# Side-chain preferences of a minibinder against an OriC-binding nucleoid-associated protein

A tyrosine, set on a helix between a pair of isoleucines and an aspartate, marked the site addressed on the OriC-binding nucleoid-associated protein of Enterobacteriaceae. Variants of a 94-residue minibinder were built one step at a time, each from the running best, and compared with it. All structures and binding outcomes here were predicted by computation, and none came from an experiment.

Target sequence: MTVQDYLLKFRKISTLESLEKLFDHLNYTLTDNQEIINMYRAADHRRAELVSGGRLFDLGQVPKTVWRYVQ

Starting binder sequence: SYEGLSAEERRRVVERWASIAATTIEILLDHEDERTRTRLFAPLYLFEHAIRKAGRASAGEFAARMRDVIAAHNELIRAMREAGVPEEDIAEVQ

The two are predicted to dock like this:
Amino acid sequence: MTVQDYLLKFRKISTLESLEKLFDHLNYTLTDNQEIINMYRAADHRRAELVSGGRLFDLGQVPKTVWRYVQ
Amino acid sequence: SYEGLSAEERRRVVERWASIAATTIEILLDHEDERTRTRLFAPLYLFEHAIRKAGRASAGEFAARMRDVIAAHNELIRAMREAGVPEEDIAEVQ
């Protein structure tokens, strides 16, 4: 699955709590490095959307200032 | 050695490595352009993944999982040097 495919899966979720549950499940079931990288990118992107009041960003369009609230 | 550690000792080892990952993230957010950060997040994600697996490992599996953490850390350090991250910043996460 691509980063965009994982992002669409994560966009079905509206809270950080539910996102972290799905992330944990995927984190411990995925074994392929590229799938892990793609999933982690999408999860970070979705965390950024959720801390921005649910605002949707295209991939690569999250403002730098938002990333500090994700980490 | 990562063999023969108690559960508490293993948890503290994993916490120290997670702190190294967190410091690396802050370095990348503070001091690198967007293209450099994008190139380095793949090895960083694999490093974080290895740490998380070590945090769930049994006592019998822990040493093997820590070898995976060390290998992923070596790859991250190599990638940081190749991307031109300053050596003083790399030293903070070694």

## Helix 2 and the neighbouring contacts of helix 1

Step 1 combined Leu46→Ala and Arg52→Leu on the binder's second helix. Leu46 had rested against target Asn33, Ile36 and Ile37, while Arg52 lay on target Phe23 and Tyr28, with a backbone hydrogen bond to the latter. Predicted affinity fell sharply, and the variant could not be placed reliably. Shortening both side chains probably cost buried surface, although their effects could not be separated.

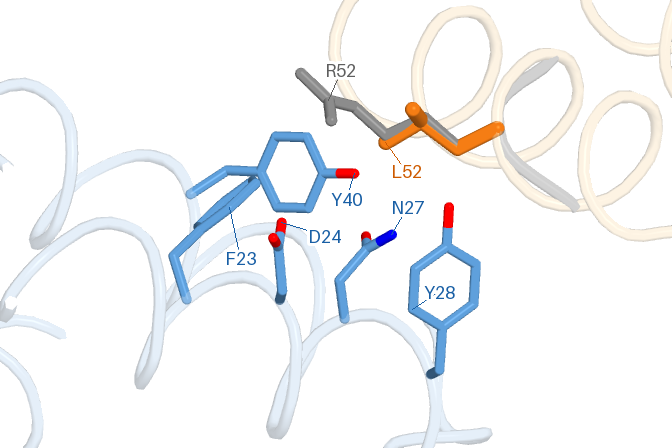
Binder Arg52→Leu, overlaid on the earlier pose near target Phe23 and Tyr28, with the old side chain gray, the new one orange and target residues blue. These views use one predicted model apiece and draw its polar contacts as dashes; a bond that most other predictions lack is treated as absent in the text.

Step 2 paired Asp30→Thr with Ala42→Leu. Binder Asp30 had formed a salt bridge with target Arg68, and Ala42 had sat against target Ile37. The variant was predicted to bind far more weakly, with no dependable model of the complex. The missing charge, crowding by the larger leucine, or both may have been responsible.

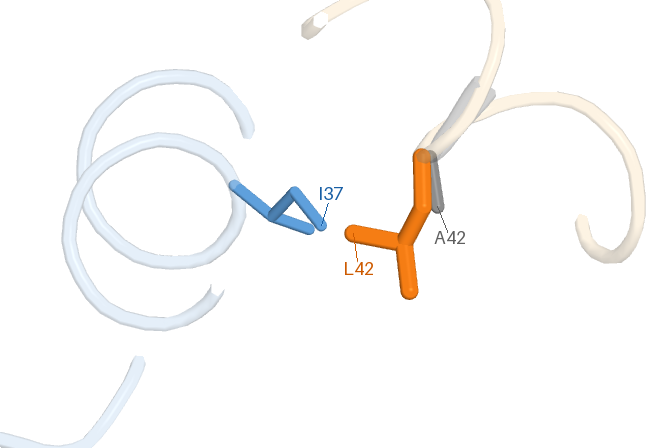
Binder Ala42→Leu beside target Ile37, overlaid on the earlier pose.

Step 3 made Arg52→Phe alone, replacing the arginine that lay on target Phe23 and Tyr28. Predicted affinity rose, and this variant became the running best. The ring settled against target Asp24, Asn27 and Tyr28, where a flat side chain plausibly fitted well. Elsewhere, binder Glu48 reached target Tyr40, and binder Leu29 and Lys53 gained backbone-mediated hydrogen bonds with target Arg68 and Tyr28, respectively, so the benefit may not have been purely local.

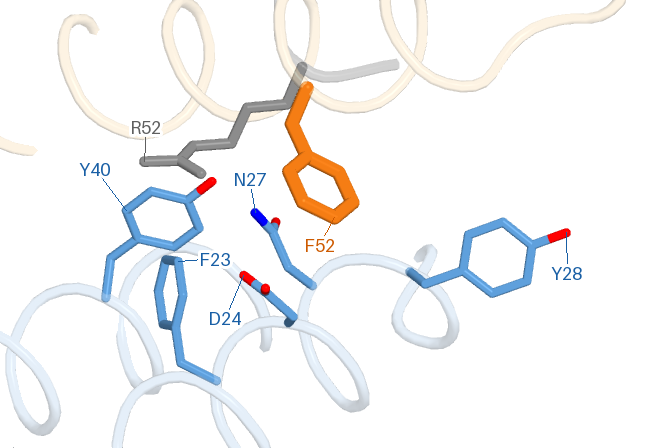
Binder Arg52→Phe among target Phe23, Asp24, Asn27 and Tyr28.

Step 4 introduced His49→Trp, where the histidine had hydrogen-bonded to target Asn27 and touched Ile36 and Tyr40. The substitution was predicted to impair binding severely. No reliable arrangement emerged, but the larger ring may have been hard to accommodate in this version of the interface.

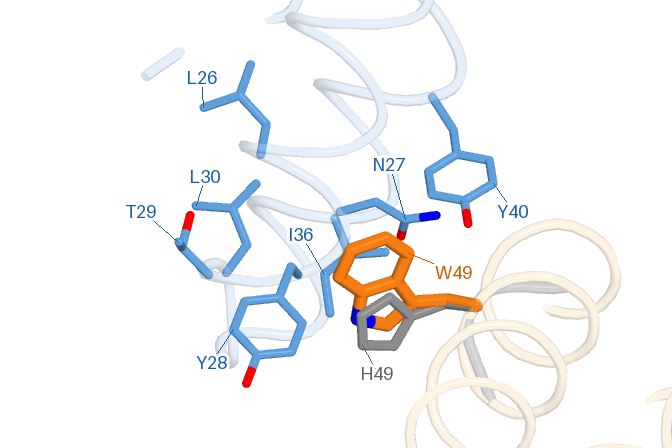
Binder His49→Trp, overlaid on the earlier pose near target Asn27, Ile36 and Tyr40.

In step 5, Tyr45→Leu accompanied Lys53→Ser. Binder Tyr45 had nestled among target Ile37, Tyr40, Arg41 and Asp44, hydrogen-bonding to the aspartate, and Lys53 had bonded to the backbone of target Tyr28. Predicted affinity fell steeply, and the binder's position became uncertain. Leucine lacks both the ring and the hydroxyl of tyrosine, a likely cost, though the serine may have contributed.

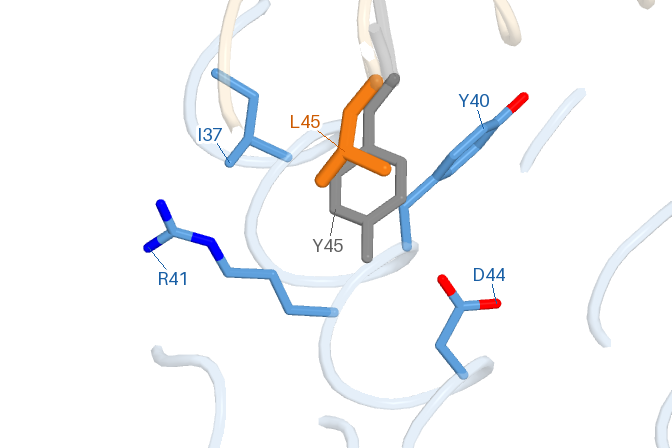
Binder Tyr45→Leu with target Ile37, Tyr40, Arg41 and Asp44.

Step 6 joined His49→Pro to Phe52→His. The histidine had engaged target Asn27, Ile36 and Tyr40, and the phenylalanine target Asp24, Asn27 and Tyr28. This design was predicted to bind far worse and yielded no trustworthy complex. Proline cannot donate a backbone hydrogen bond and may have distorted helix 2, but it was not tested alone.

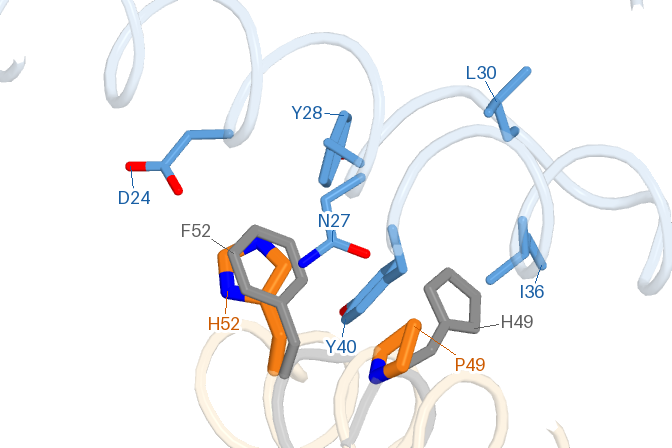
Binder His49→Pro and Phe52→His, overlaid on the earlier pose near target Asn27, Tyr28, Ile36 and Tyr40.

Step 7 made Leu29→Lys and Tyr45→Lys. Binder Leu29, on helix 1, had touched target Gln71 and shared a backbone hydrogen bond with Arg68, while Tyr45 spanned target Ile37, Tyr40, Arg41 and Asp44. A large fall in predicted affinity followed. Binder Lys29 bonded to the backbone of target Val70, and Lys45 kept target Tyr40 and formed a salt bridge with Asp44. Binder Phe41 came to rest on target Ile37, Tyr40 and Arg41, but the salt bridge from binder Asp30 to target Arg68 was among the contacts lost. The new interactions apparently could not replace the old ones.

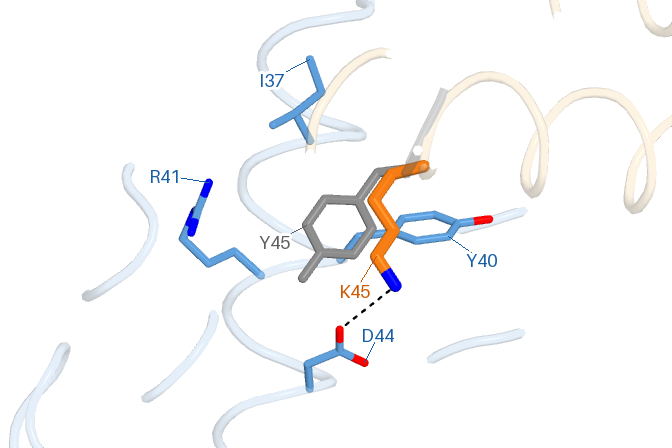
Binder Tyr45→Lys with target Ile37, Tyr40, Arg41 and Asp44.

## The side facing the target's C-terminal segment

Step 8 combined Glu26→Gln in helix 1 with His31→Val in the adjoining loop. Neither binder residue had made a lasting target contact. The pair was predicted to improve binding and was carried forward. Gln26 only grazed target Tyr69 and Gln71, and Val31 still had no regular partner. Backbone-mediated hydrogen bonds appeared between binder Thr38 and target Arg41, and between binder His49 and target Asn27. The substituted residues' own contacts did not explain the gain.

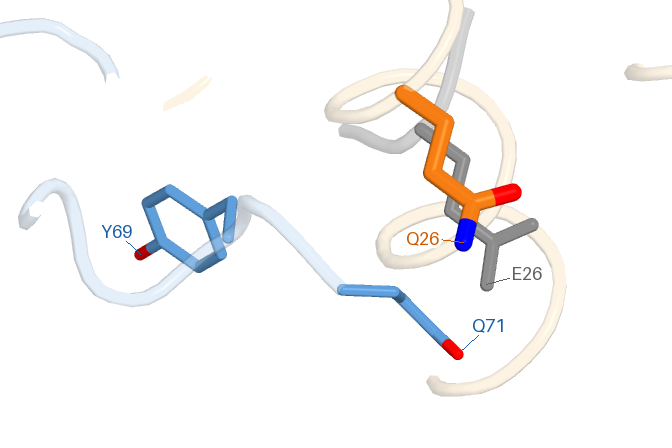
Binder Glu26→Gln near target Tyr69 and Gln71.

Step 9, Arg37→Val, replaced a binder arginine lying close to the similarly charged target Lys64. The variant was predicted to bind more weakly. Val37 made no persistent contact, and although binder Val31 gained a backbone hydrogen bond to target Lys64, the bonds acquired in step 8 disappeared. Any relief of repulsion seemed to be outweighed by changes elsewhere.

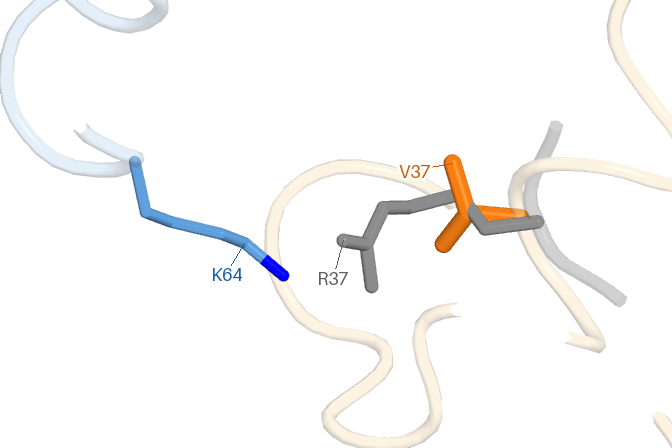
Binder Arg37→Val and target Lys64.

Step 10 coupled Thr38→Asn with Glu48→Phe. Binder Thr38 had a backbone hydrogen bond with target Arg41, and Glu48 had leaned on target Tyr40 while forming a salt bridge with Arg68. Predicted affinity fell markedly. The new residues kept the contacts with target Arg41 and Tyr40, but phenylalanine could not form the salt bridge, and binder His49 lost a hydrogen bond to target Asn27. These polar losses offered a possible explanation.

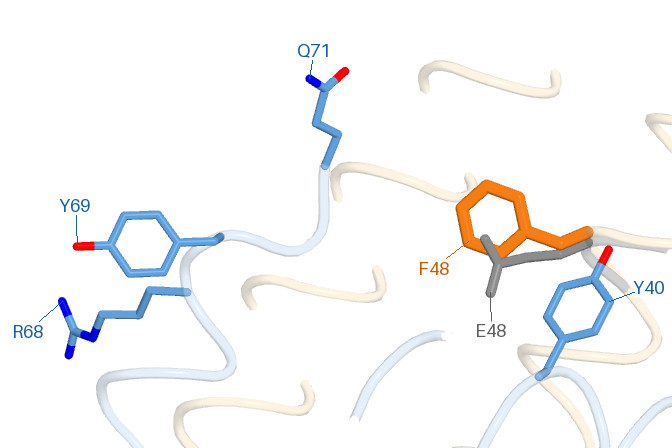
Binder Glu48→Phe with target Tyr40, Arg68, Tyr69 and Gln71.

Step 11 brought together Ile25→Arg and Lys53→Gly. Binder Ile25 had lain against target Tyr69, whereas Lys53 by then merely brushed target Asn27 and Tyr28. The design was predicted to bind more tightly and became the running best. Arg25 formed a salt bridge with target Asp44, Gly53 had no stable contact, and binder Glu48 eased away from target Tyr40. The new charge pair was a plausible source of the gain, though neither substitution was isolated.

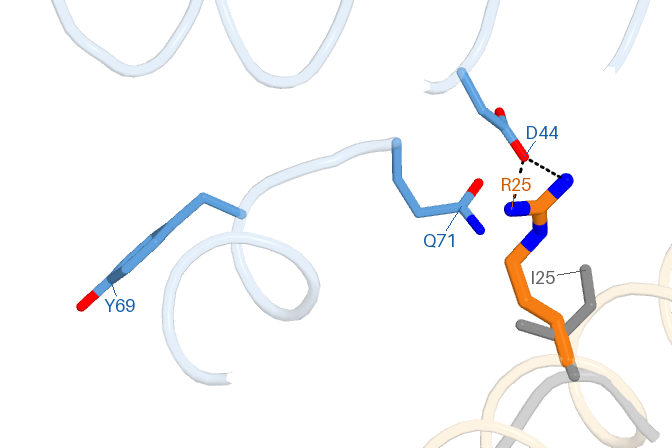
Binder Ile25→Arg with target Asp44, Tyr69 and Gln71.

## Helix 2 along target Asn27, Tyr40 and Arg41

Step 12 made Phe52→His alone, changing the ring that covered target Asp24, Asn27 and Tyr28. Predicted affinity was essentially unchanged, and phenylalanine was retained. The histidine touched and hydrogen-bonded to target Asn27, perhaps offsetting its narrower contact. This tolerance pointed toward proline as the main problem in step 6, although the surrounding sequence differed.

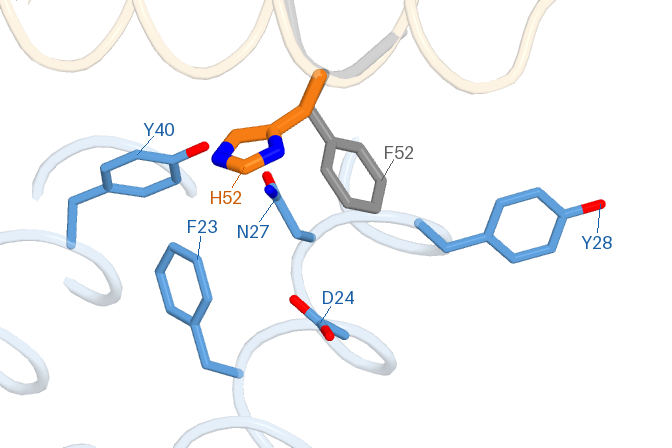
Binder Phe52→His near target Asp24, Asn27 and Tyr28.

In step 13, Thr38→Lys altered the binder residue that shared a backbone hydrogen bond with target Arg41. The variant was predicted to bind about as well and was not adopted. Lys38 lay against that arginine instead, suggesting that the original bond was replaceable.

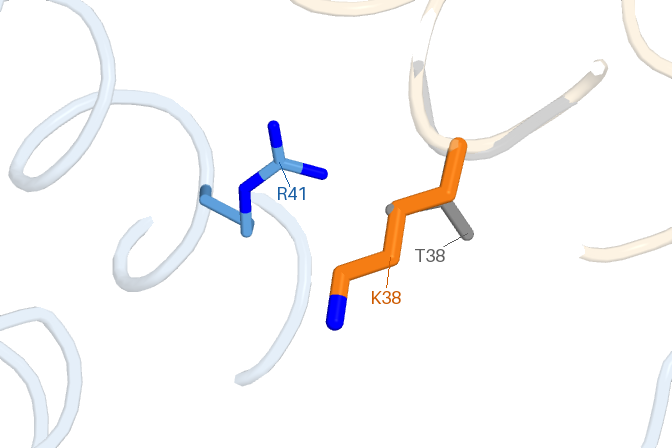
Binder Thr38→Lys beside target Arg41.

Step 14 combined Thr38→Glu, at the same contact with target Arg41, and Phe52→Arg, at the ring lying on target Asp24, Asn27 and Tyr28. Predicted affinity held roughly level, leaving the running best in place. Binder Glu38 preserved the backbone bond, while Arg52 touched target Phe23, hydrogen-bonded to Tyr40 and approached the positively charged Arg47. The advantage of phenylalanine in step 3 may have depended on context, or the glutamate may have compensated for its loss.

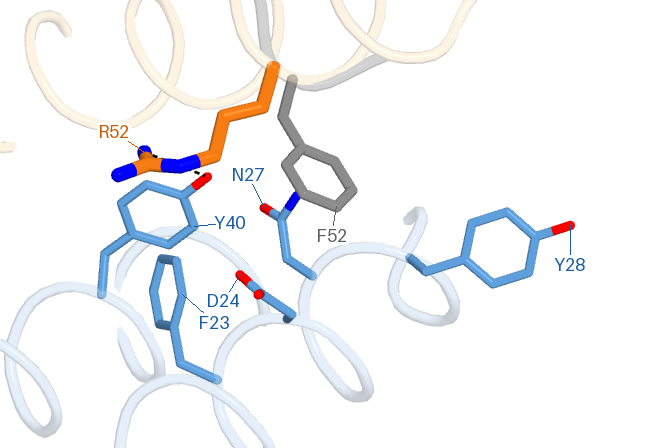
Binder Phe52→Arg among target Phe23, Asn27, Tyr28 and Tyr40.

Step 15 applied His49→Trp to the current running best. Here the histidine had bonded to the backbone of target Asn27 and Leu30, touched Ile36 and Tyr40, and shared a backbone hydrogen bond with Tyr40. Predicted binding scarcely changed, and histidine stayed. Tryptophan kept contact with target Ile36 and Tyr40 without the hydrogen bonds, and binder Phe52 drew away from target Asp24. The contrast with step 4 suggested that the intervening substitutions had made the interface more tolerant, though the contacts did not show how.

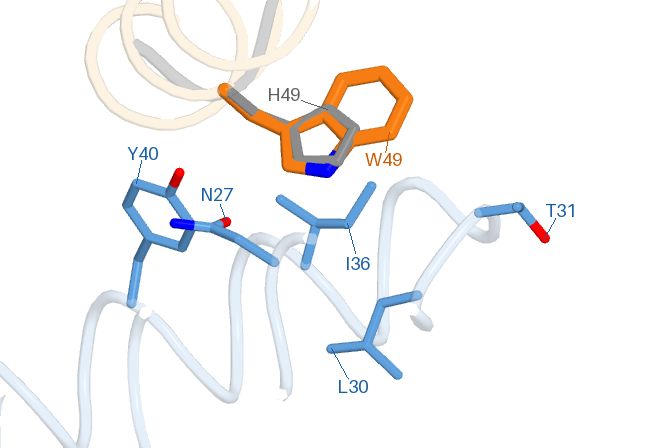
Binder His49→Trp with target Asn27, Leu30, Ile36 and Tyr40.

Step 16 paired Glu48→Pro with His49→Asn. Binder Glu48 had only skimmed target Tyr40, while His49 engaged target Asn27, Leu30, Ile36 and Tyr40. Together they were predicted to impair binding. Both new residues touched target Tyr40, and Asn49 also met target Ile36 and bonded to Asn27. Farther away, binder Tyr45 lost target Ile37, binder Thr38 lost its bond to target Arg41, and binder Arg25 bonded to the backbone of target Gln71 but neared the like charge of Arg47. Proline may have disturbed the helix, although a cost from asparagine could not be excluded.

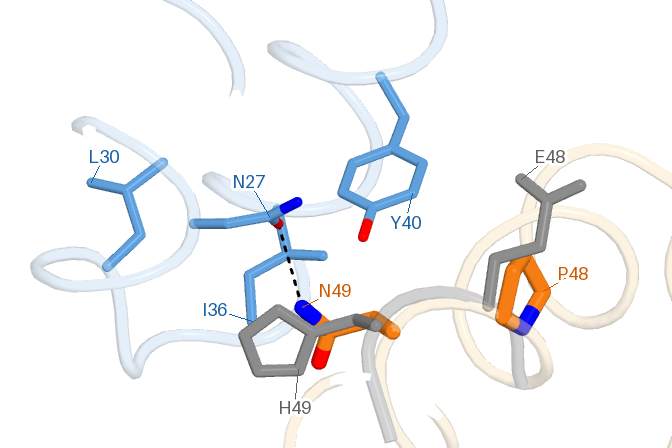
Binder Glu48→Pro and His49→Asn near target Asn27, Leu30, Ile36 and Tyr40.

## The whole interface

The best design overall came from step 11 and carried Ile25→Arg, Glu26→Gln, His31→Val, Arg52→Phe and Lys53→Gly. It was predicted to bind far more tightly than the start, through a confidently modelled interface.

Final binder sequence: SYEGLSAEERRRVVERWASIAATTRQILLDVEDERTRTRLFAPLYLFEHAIFGAGRASAGEFAARMRDVIAAHNELIRAMREAGVPEEDIAEVQ

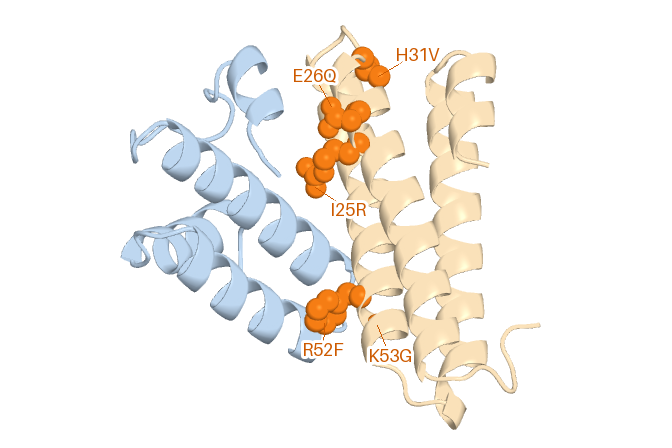
The final complex, with the target pale blue, the binder pale orange and side chains that differ from the start as orange spheres.

The predictions favored an unbroken helix laid across target Ile36, Ile37 and Tyr40. Its core comprised a small Ala42, a nonpolar Leu46 and an aromatic Tyr45 that also hydrogen-bonded to target Asp44, although each was changed only alongside another substitution. Histidine was the most dependable choice at binder position 49, with tryptophan tolerated in just one background. Phenylalanine at binder position 52 suited the patch around target Tyr28, where histidine did about as well, and binder position 38 accepted either charge.

Around this core, the models favored complementary charges: binder Arg25 with target Asp44, binder Asp30 with target Arg68, and the unvaried binder Glu32 with target Lys64. They also preferred arginine to valine at binder position 37, despite the nearby lysine. Predicted affinity fell in variants that put proline into helix 2, replaced Tyr45, shortened Leu46, enlarged Ala42 or removed an acidic partner of target Arg68, making these the changes to avoid.